Researcher: The target is the meromycolate extension acyl carrier protein of Mycobacterium tuberculosis, and the binder is an antibody Fv.

Target sequence: MPVTQEEIIAGIAEIIEEVTGIEPSEITPEKSFVDDLDIDSLSMVEIAVQTEDKYGVKIPDEDLAGLRTVGDVVAYIQKLEEENPEAAQALRAKIESENPDAVANVQARLEAESK

Starting Fv: VH: QVQLQESGPGLVKPSETLSLTCTVSGFSSSSKIIHWVRQAPGKGLEWLGVIFSSGSTHYNTPFTSRLTISVDTSKNQFSLKLSSVTAADTAVYYCARSIDRALTHWGQGTLVTVSS VL: EIVLTQSPDFQSVTPKEKVTITCRASQSVRYRLHWYQQKPDQSPKLLIKHAAILESGIPSRFSGSGSGTDFTLTINSLEAEDAATYYCQQYWGSRWTFGQGTKLEIK

Computed backbone of the complex, before any changes:
């Protein structure tokens, strides 16, 4: 029942595109927000706020400083879901209703890059 | 202090490849994001492309078939190659470092003239 | 491709007057626009980041405003040293473009 890595990556990629115009195909777990995507500091704040709103989480400033890559954020959200299973079930239902093709798109991209 | 210095031949013959080097110093971090911008005499700035520390690149659309931007991390050197040049490629060529998606540090520029 | 169109191309200005330069984008870039100054025979210099944030060391007479498609650079009390060409630049997505430039000369 937990939200998958692929679903969270797809949600984050949409937020990044909405905020910056960077295409979702550039978003993979190993990408650093600053070093690989060159996301500016104002955009990082906006992405963080939208991520908190989308996943119903609060990311304290002390934790935010340690989230350097897309994969770090994915792992952080998955950890919070493990700590609150009822919220995780509600979140999955919301993501599936808003992003029905998101998992397929991310998985196709990850499979293409592994070749 | 961050410093960027362009170097290369000032004259290139038509149909040949323009090849430039940008040598960088003074970076306090391992991350290096370098852009190339050119300016034809009396004309405006034209963005050519960017290279990330990973080696990934994005090129301005008109240049995708002729432009190669690369990095040699052992030498702290970035390279630009533009193939099949014409007189329209005569310009001052700049390398610039981006911080916060802004071009905060620029080289002095180097003029490349394409002439027979 | 996002095209940036500046107005005017050229302006002859009197010291101490207010100067306004505009930049229009062919599609929304939200606030993702910078302004640069280039004096004769010099490299460009960053003035304004993210439409409105003054770069460190830039005089406070410079300001930027706007969002979406319409942006403005303002010089509130022109100094003689402000004679230069000014460029807007958008950084939406992964490919950047510059405006064509606005040249200011002192009367």
């Amino acid at each position: 029942m937990p939200v998958t890595q692929e679903e969270i990556i797809a949600g984050i990629a949409e937020i990044i595109e909405e905020v910056t115009g960077i295409e979702p195909s550039e978003i993979t777990p190993e990408k650093s927000f600053v070093d690989d995507l060159d996301i500016d500091s104002l955009s990082m704040v906006e992405i963080a706020v939208q991520t908190e709103d989308k996943y119903g989480v609060k990311i304290p400033d002390e934790d935010l400083a340690g989230l350097r890559t897309v994969g770090d954020v994915v792992a952080y959200i998955q950890k919070l879901e493990e700590e609150n299973p009822e919220a995780a079930q509600a979140l999955r239902a919301k993501i599936e209703s808003e992003n029905p093709d998101a998992v397929a798109n991310v998985q196709a991209r990850l499979e293409a890059e592994s070749k | 202090q961050v410093q960027l210095q362009e170097s290369g031949p000032g004259l290139v013959k038509p149909s040949e490849t323009l090849s430039l080097t940008c040598t960088v110093s003074g970076f306090s971090s391992s991350s290096k994001i370098i852009h190339w911008v050119r300016q034809a005499p009396g004309k405006g700035l034209e963005w050519l492309g960017v290279i990330f520390s990973s080696g990934s690149t994005h090129y301005n659309t008109p240049f995708t078939s002729r432009l190669t931007i690369s990095v040699d991390t052992s030498k702290n050197q970035f390279s630009l190659k533009l193939s099949s040049v014409t007189a329209a490629d005569t310009a001052v060529y700049y390398c610039a470092r981006s911080i916060d998606r802004a071009l905060t540090h620029w080289g002095q520029g180097t003029l490349v003239t394409v002439s027979s | 491709e996002i095209v940036l169109t500046q107005s005017p191309d050229f302006q002859s200005v009197t010291p101490k007057e207010k100067v306004t330069i505009t930049c229009r984008a062919s599609q929304s870039v939200r606030y993702r626009l910078h302004w640069y100054q280039q004096k004769p025979d010099q490299s460009p210099k960053l003035l304004i980041k993210h439409a409105a944030i003054l770069e460190s060391g830039i005089p406070s007479r410079f300001s930027g405003s706007g969002s979406g498609t319409d942006f403005t650079l303002t010089i509130n009390s022109l100094e003689a040293e402000d004679a230069a060409t000014y460029y807007c630049q958008q950084y939406w997505g992964s490919r950047w473009t510059f405006g064509q430039g606005t040249k200011l000369e002192i009367k």

What is the site like?

Modeller: It is acidic, with small hydrophobic patches. The heavy chain covers target D35 to S41, while the light chain meets V19 to G21, L42 and E46. Numbering is sequential along each chain, and residues without a chain label are the target's. All structures and outcomes here are computed predictions, not measurements.

Researcher: What do heavy-chain R101->H and light-chain R32->Y and H50->Y do in the first round?

Modeller: They come out far behind the start in the prediction. Heavy-chain R101 had hydrogen-bonded to the L37 and D38 backbone, light-chain R32 to V19 and S43, and light-chain H50 lay against D40 and L42. The mutant cannot be placed reliably, so its contacts are unknown.

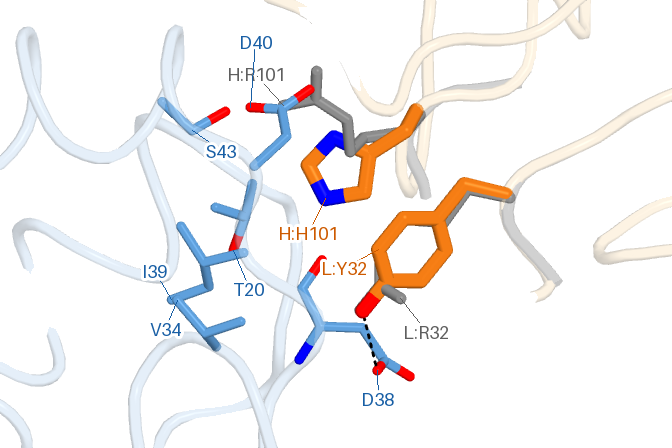
Heavy-chain R101->H and light-chain R32->Y near target T20 and D38, old binder overlaid on the new pose, with old side chains gray, new ones orange and target residues blue. Each close-up shows one of several predicted models, with close polar atoms joined by dashes; the text goes by what most predictions agree on, which may be fewer bonds.

Researcher: And heavy-chain S53->G with light-chain R30->K?

Modeller: Predicted binding is reduced. The Fv docks differently, with light-chain K30 pairing with D38 where the arginine held E46 and the V19 backbone. The glycine only grazes E18.

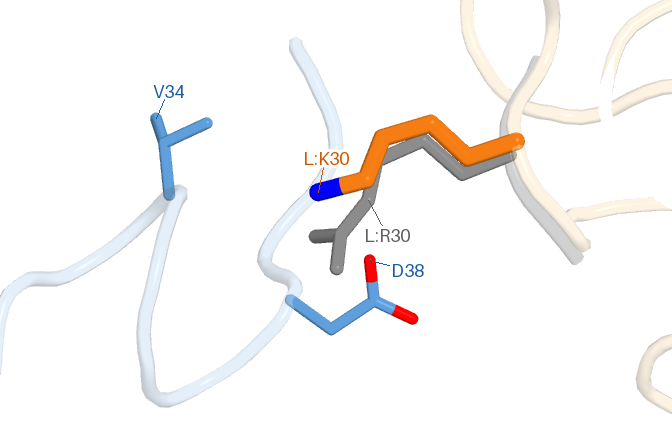
Light-chain R30->K near target V34 and D38, old binder overlaid on the new pose.

Researcher: What about heavy-chain H35->G and R101->F with light-chain H50->F?

Modeller: They are predicted to destabilize the complex. Light-chain F50 keeps the histidine's contacts, and heavy-chain G35 gives up only a faint one. Heavy-chain F101 stays on D38 but loses L37 and D40, along with a charge that probably suits this acidic stretch.

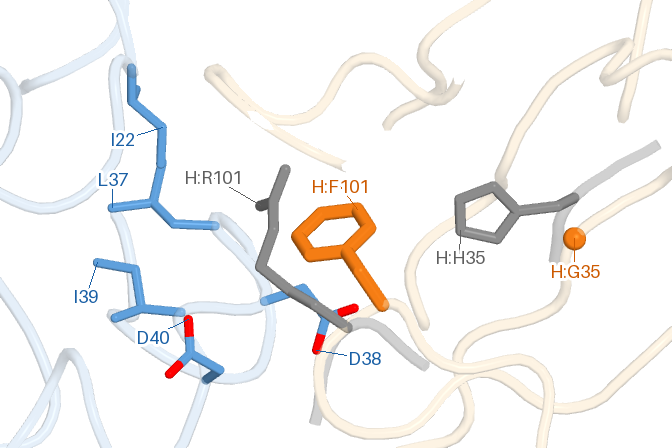
Heavy-chain R101->F and H35->G beside target L37, D38 and D40.

Researcher: Next, heavy-chain S53->G with light-chain R32->H and S94->R?

Modeller: Predicted binding is greatly improved, and this becomes the incumbent, the design that new mutations build on. Light-chain R94 turns serine's hydrogen bond with E26 into a salt bridge, rests against I22 and bonds to the L37 backbone. Light-chain H32 retains the V19 backbone bond, and heavy-chain G53 makes no lasting contact. Arginine's reach and charge plausibly explain the gain, though it is not tested alone.

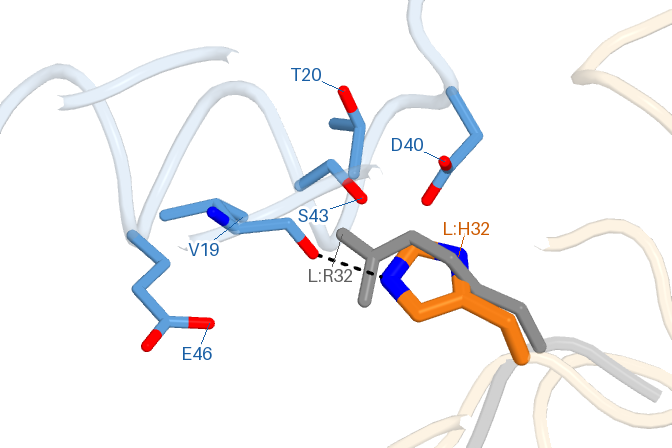
Light-chain R32->H among target V19, T20 and S43.

Researcher: How do heavy-chain F52->V and light-chain W92->E and G93->Y fare?

Modeller: They fall far behind the incumbent, with no dependable predicted pose. Heavy-chain F52 had covered D36 and D38, light-chain W92 lay across V19 to G21, and light-chain G93 bonded backbone to backbone with T20. Lost aromatic packing may contribute.

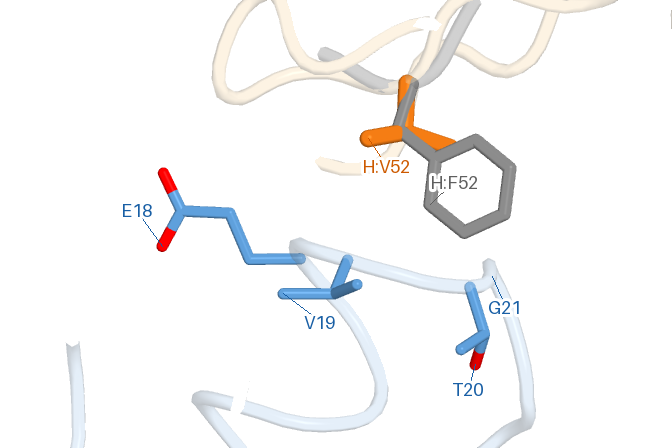
Heavy-chain F52->V with target E18 to G21, old binder overlaid on the new pose.

Researcher: And heavy-chain S31->R and R101->H with light-chain W92->H?

Modeller: Predicted binding drops. In an altered pose, light-chain H92 leaves the target, heavy-chain H101 trades the D38 backbone for bonds to D40 and S43, and heavy-chain R31 reaches Q50 but sits near the like-charged K54.

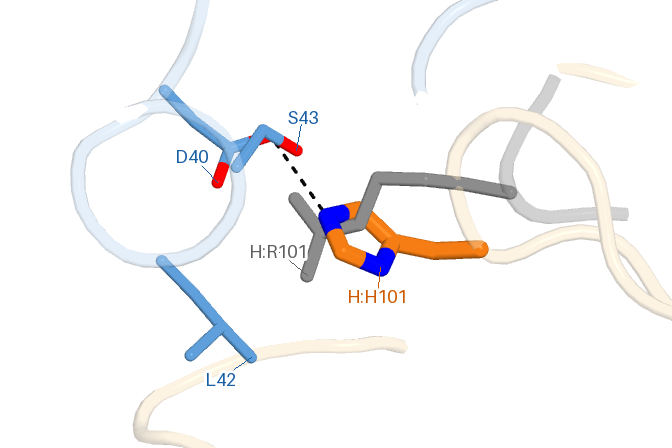
Heavy-chain R101->H near target D40, L42 and S43, old binder overlaid on the new pose.

Researcher: What follows from heavy-chain H58->S with light-chain W92->F and R94->S?

Modeller: The complex is predicted to be strongly destabilized, and no trustworthy pose emerges. Heavy-chain H58 only skimmed E26, so removing the arginine paired with E26 and shrinking the ring over V19 to G21 seem likelier causes.

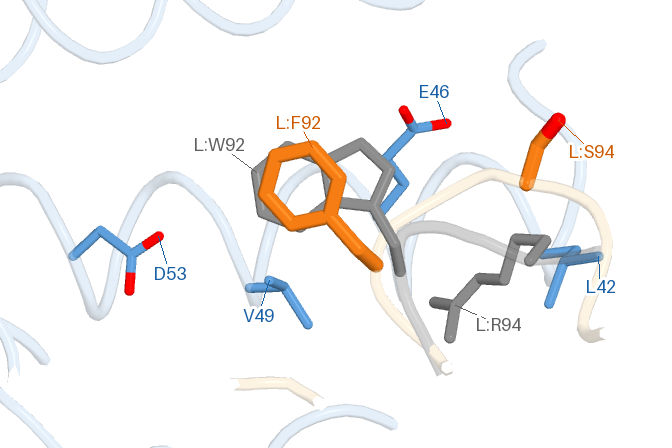
Light-chain R94->S and W92->F with target L42, E46 and V49, old binder overlaid on the new pose.

Researcher: What of heavy-chain F52->E with light-chain Y31->S and R94->H?

Modeller: Predicted binding is essentially unchanged, and the incumbent stays. Light-chain S31 loses L42, S43 and E46, and light-chain H94 touches E23 instead of pairing with E26. Heavy-chain E52, although close to the acidic D36, forms a salt bridge with target K31. That and new heavy-chain contacts with D35 may offset the losses.

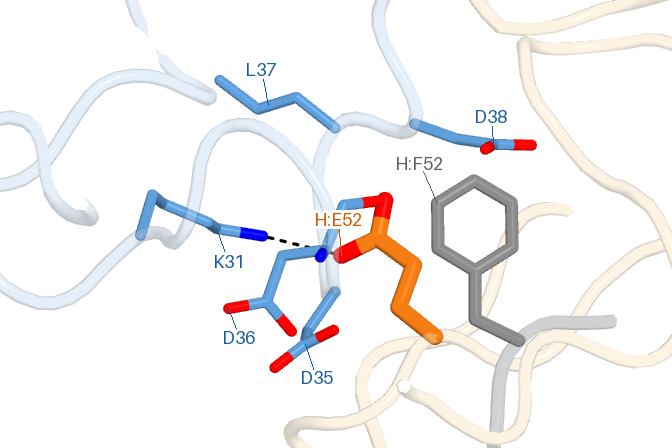
Heavy-chain F52->E beside target K31, D36 and D38.

Researcher: And light-chain Y31->S, Y91->K and W92->I together?

Modeller: This round comes out far behind in the prediction. The Fv shifts: the serine is disengaged, the lysine bonds to the E18 backbone, and the isoleucine merely brushes E17 rather than covering V19 to G21.

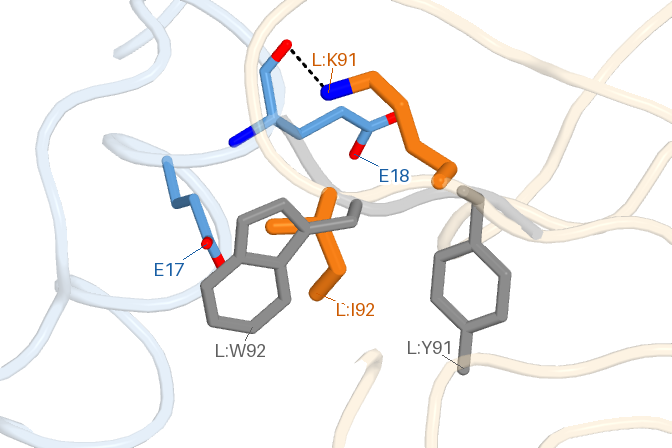
Light-chain W92->I and Y91->K near target E17 and E18, old binder overlaid on the new pose.

Researcher: How about heavy-chain F52->K with light-chain R30->K and W96->A?

Modeller: They edge slightly ahead in the prediction and are carried forward. Heavy-chain K52 lies along D35 and D36, where a positive charge should be welcome. Light-chain K30 keeps the E46 salt bridge but drops E18, while light-chain position 96 has no stable contact either way. Light-chain R94 adds a bond to the D36 backbone. No single mutation can be credited.

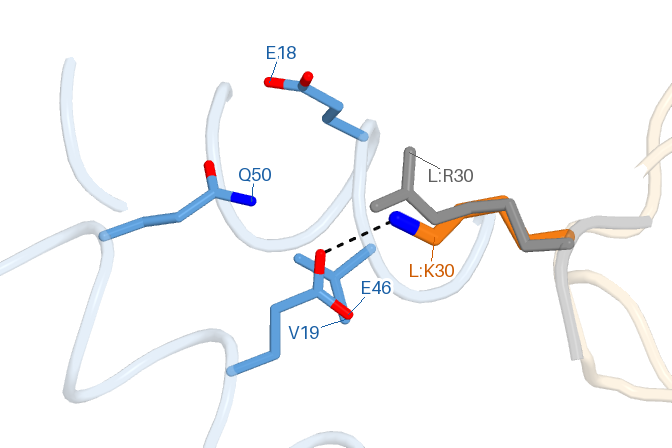
Light-chain R30->K among target E18, V19 and E46.

Researcher: What happens with heavy-chain S31->Q and I33->W?

Modeller: The pair is predicted to stabilize the complex, giving a new incumbent. The glutamine has no persistent contact, and the tryptophan sits against D38 as isoleucine did. Heavy-chain K52 gains a D35 backbone bond while leaving D36. The larger ring may fill the space better, but the contacts don't settle it.

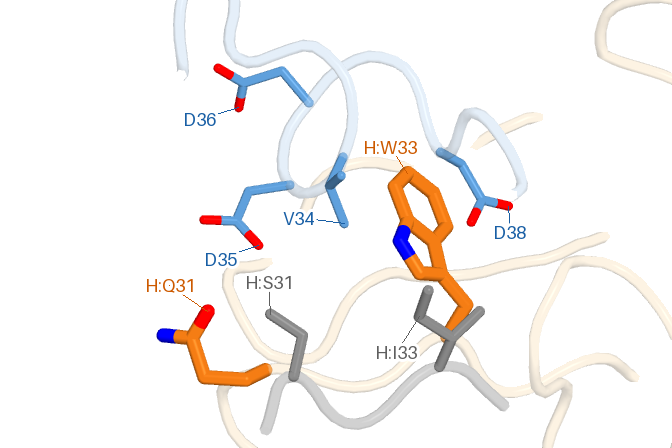
Heavy-chain I33->W and S31->Q near target V34, D35 and D38.

Researcher: And heavy-chain H58->S with light-chain K30->R?

Modeller: Predicted binding is reduced. The arginine regains E18, the serine loses a marginal touch on E26, and heavy-chain W33 adds contacts. However, heavy-chain R101 loses its salt bridge with D38 and heavy-chain K52 its D35 backbone bond, which may outweigh those gains.

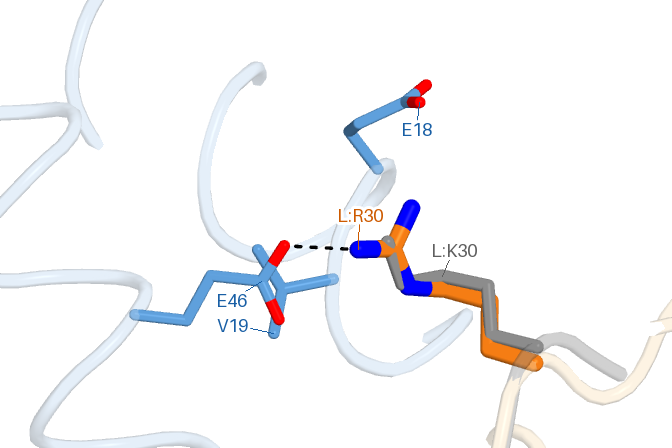
Light-chain K30->R beside target E18, V19 and E46.

Researcher: What about heavy-chain R101->K with light-chain H32->E and W92->N?

Modeller: The prediction puts them far behind, without a credible pose. The replaced residues held D38, D40 and V19 to G21. An added acid may be repelled here, but the three effects cannot be separated.

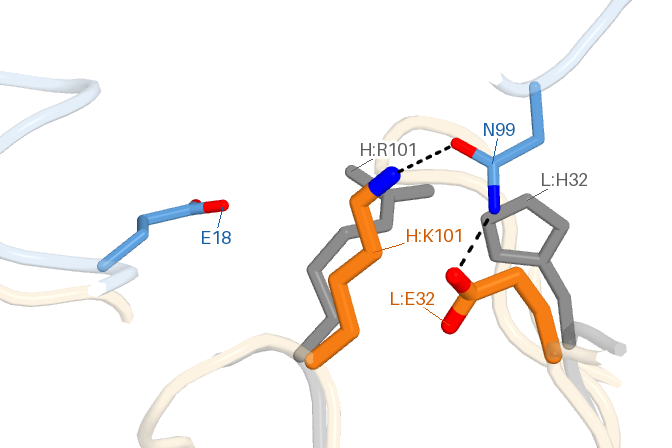
Heavy-chain R101->K and light-chain H32->E with target E18 and N99, old binder overlaid on the new pose.

Researcher: How do heavy-chain W33->K and D100->S compare?

Modeller: Predicted binding falls sharply. The lysine forms a salt bridge with D38, but heavy-chain R101 loses its own. The serine gives up aspartate's hydrogen bonds to the side chain and backbone of S41, suggesting that this acid is useful even on an acidic target.

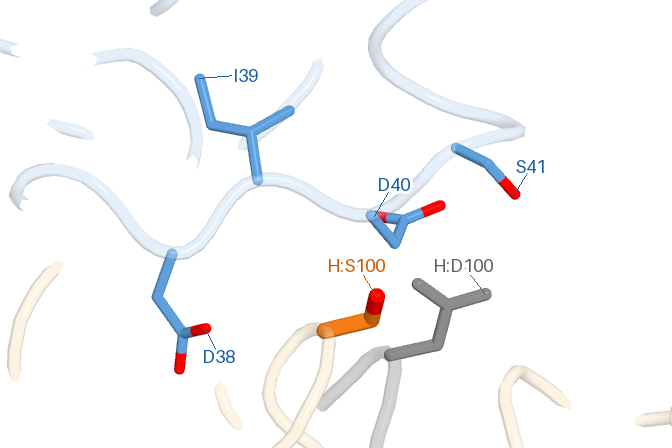
Heavy-chain D100->S beside target D38 to S41.

Researcher: And heavy-chain K52->R with light-chain K30->Q and W92->K?

Modeller: They are predicted to destabilize the complex greatly. The pose is too uncertain to read, though glutamine cannot keep the E46 salt bridge, and lysine lacks the broad ring that covered V19 to G21.

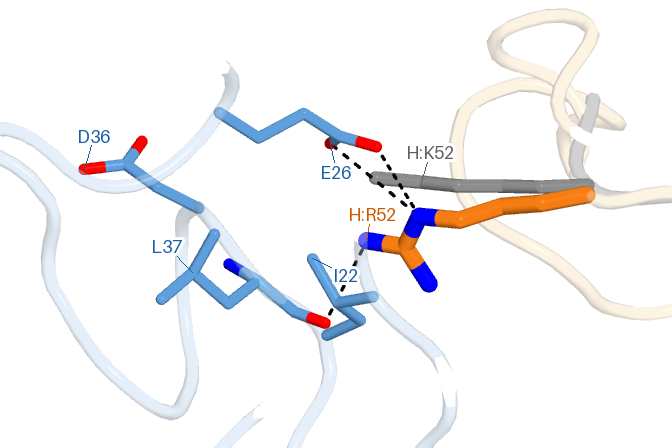
Heavy-chain K52->R with target E26, D36 and L37, old binder overlaid on the new pose.

Researcher: What do heavy-chain K52->Y and light-chain R94->N give?

Modeller: They come out slightly behind in the prediction. The tyrosine exchanges the D35 backbone bond for packing along D36 to D38. The asparagine hydrogen-bonds to E26 but lacks arginine's salt bridge and backbone bonds. New contacts from heavy-chain W33 may cushion the loss.

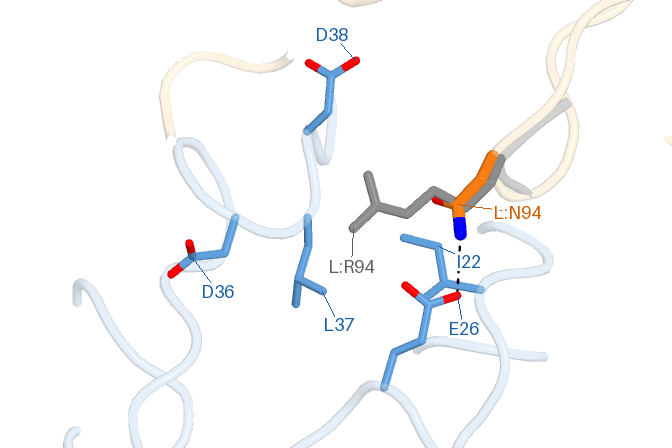
Light-chain R94->N among target E26, D36 and L37.

Researcher: Which design is best overall?

Modeller: The incumbent, far ahead of the start in the prediction. It carries heavy-chain S31->Q, I33->W, F52->K and S53->G, and light-chain R30->K, R32->H, S94->R and W96->A.

Final Fv: VH: QVQLQESGPGLVKPSETLSLTCTVSGFSSSQKWIHWVRQAPGKGLEWLGVIKGSGSTHYNTPFTSRLTISVDTSKNQFSLKLSSVTAADTAVYYCARSIDRALTHWGQGTLVTVSS VL: EIVLTQSPDFQSVTPKEKVTITCRASQSVKYHLHWYQQKPDQSPKLLIKHAAILESGIPSRFSGSGSGTDFTLTINSLEAEDAATYYCQQYWGRRATFGQGTKLEIK

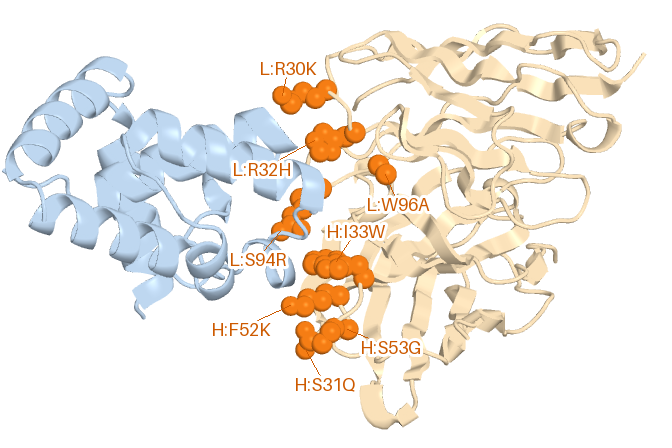
The whole final complex, target pale blue and binder pale orange, with side chains that differ from the start as orange spheres.

Researcher: So what does this target want from a binder?

Modeller: The predictions favor well-placed positive side chains: heavy-chain R101 at D38, heavy-chain K52 by D35, light-chain R94 at E26 and light-chain K30 at E46. They favor aromatic packing from light-chain W92 over V19 to G21, heavy-chain W33 on D38, and light-chain Y31 and H50 on L42. Hydrogen bonds complete the interface, from heavy-chain D100 to S41, light-chain H32 to V19 and the light-chain G93 backbone to T20.

They argue against replacing light-chain W92 or heavy-chain R101, since every round doing so falls behind, as does the one replacing heavy-chain D100. Heavy-chain position 52 looks more tolerant, and adding positive charge indiscriminately is not enough. Because the mutations always come in groups, each of these preferences remains an inference.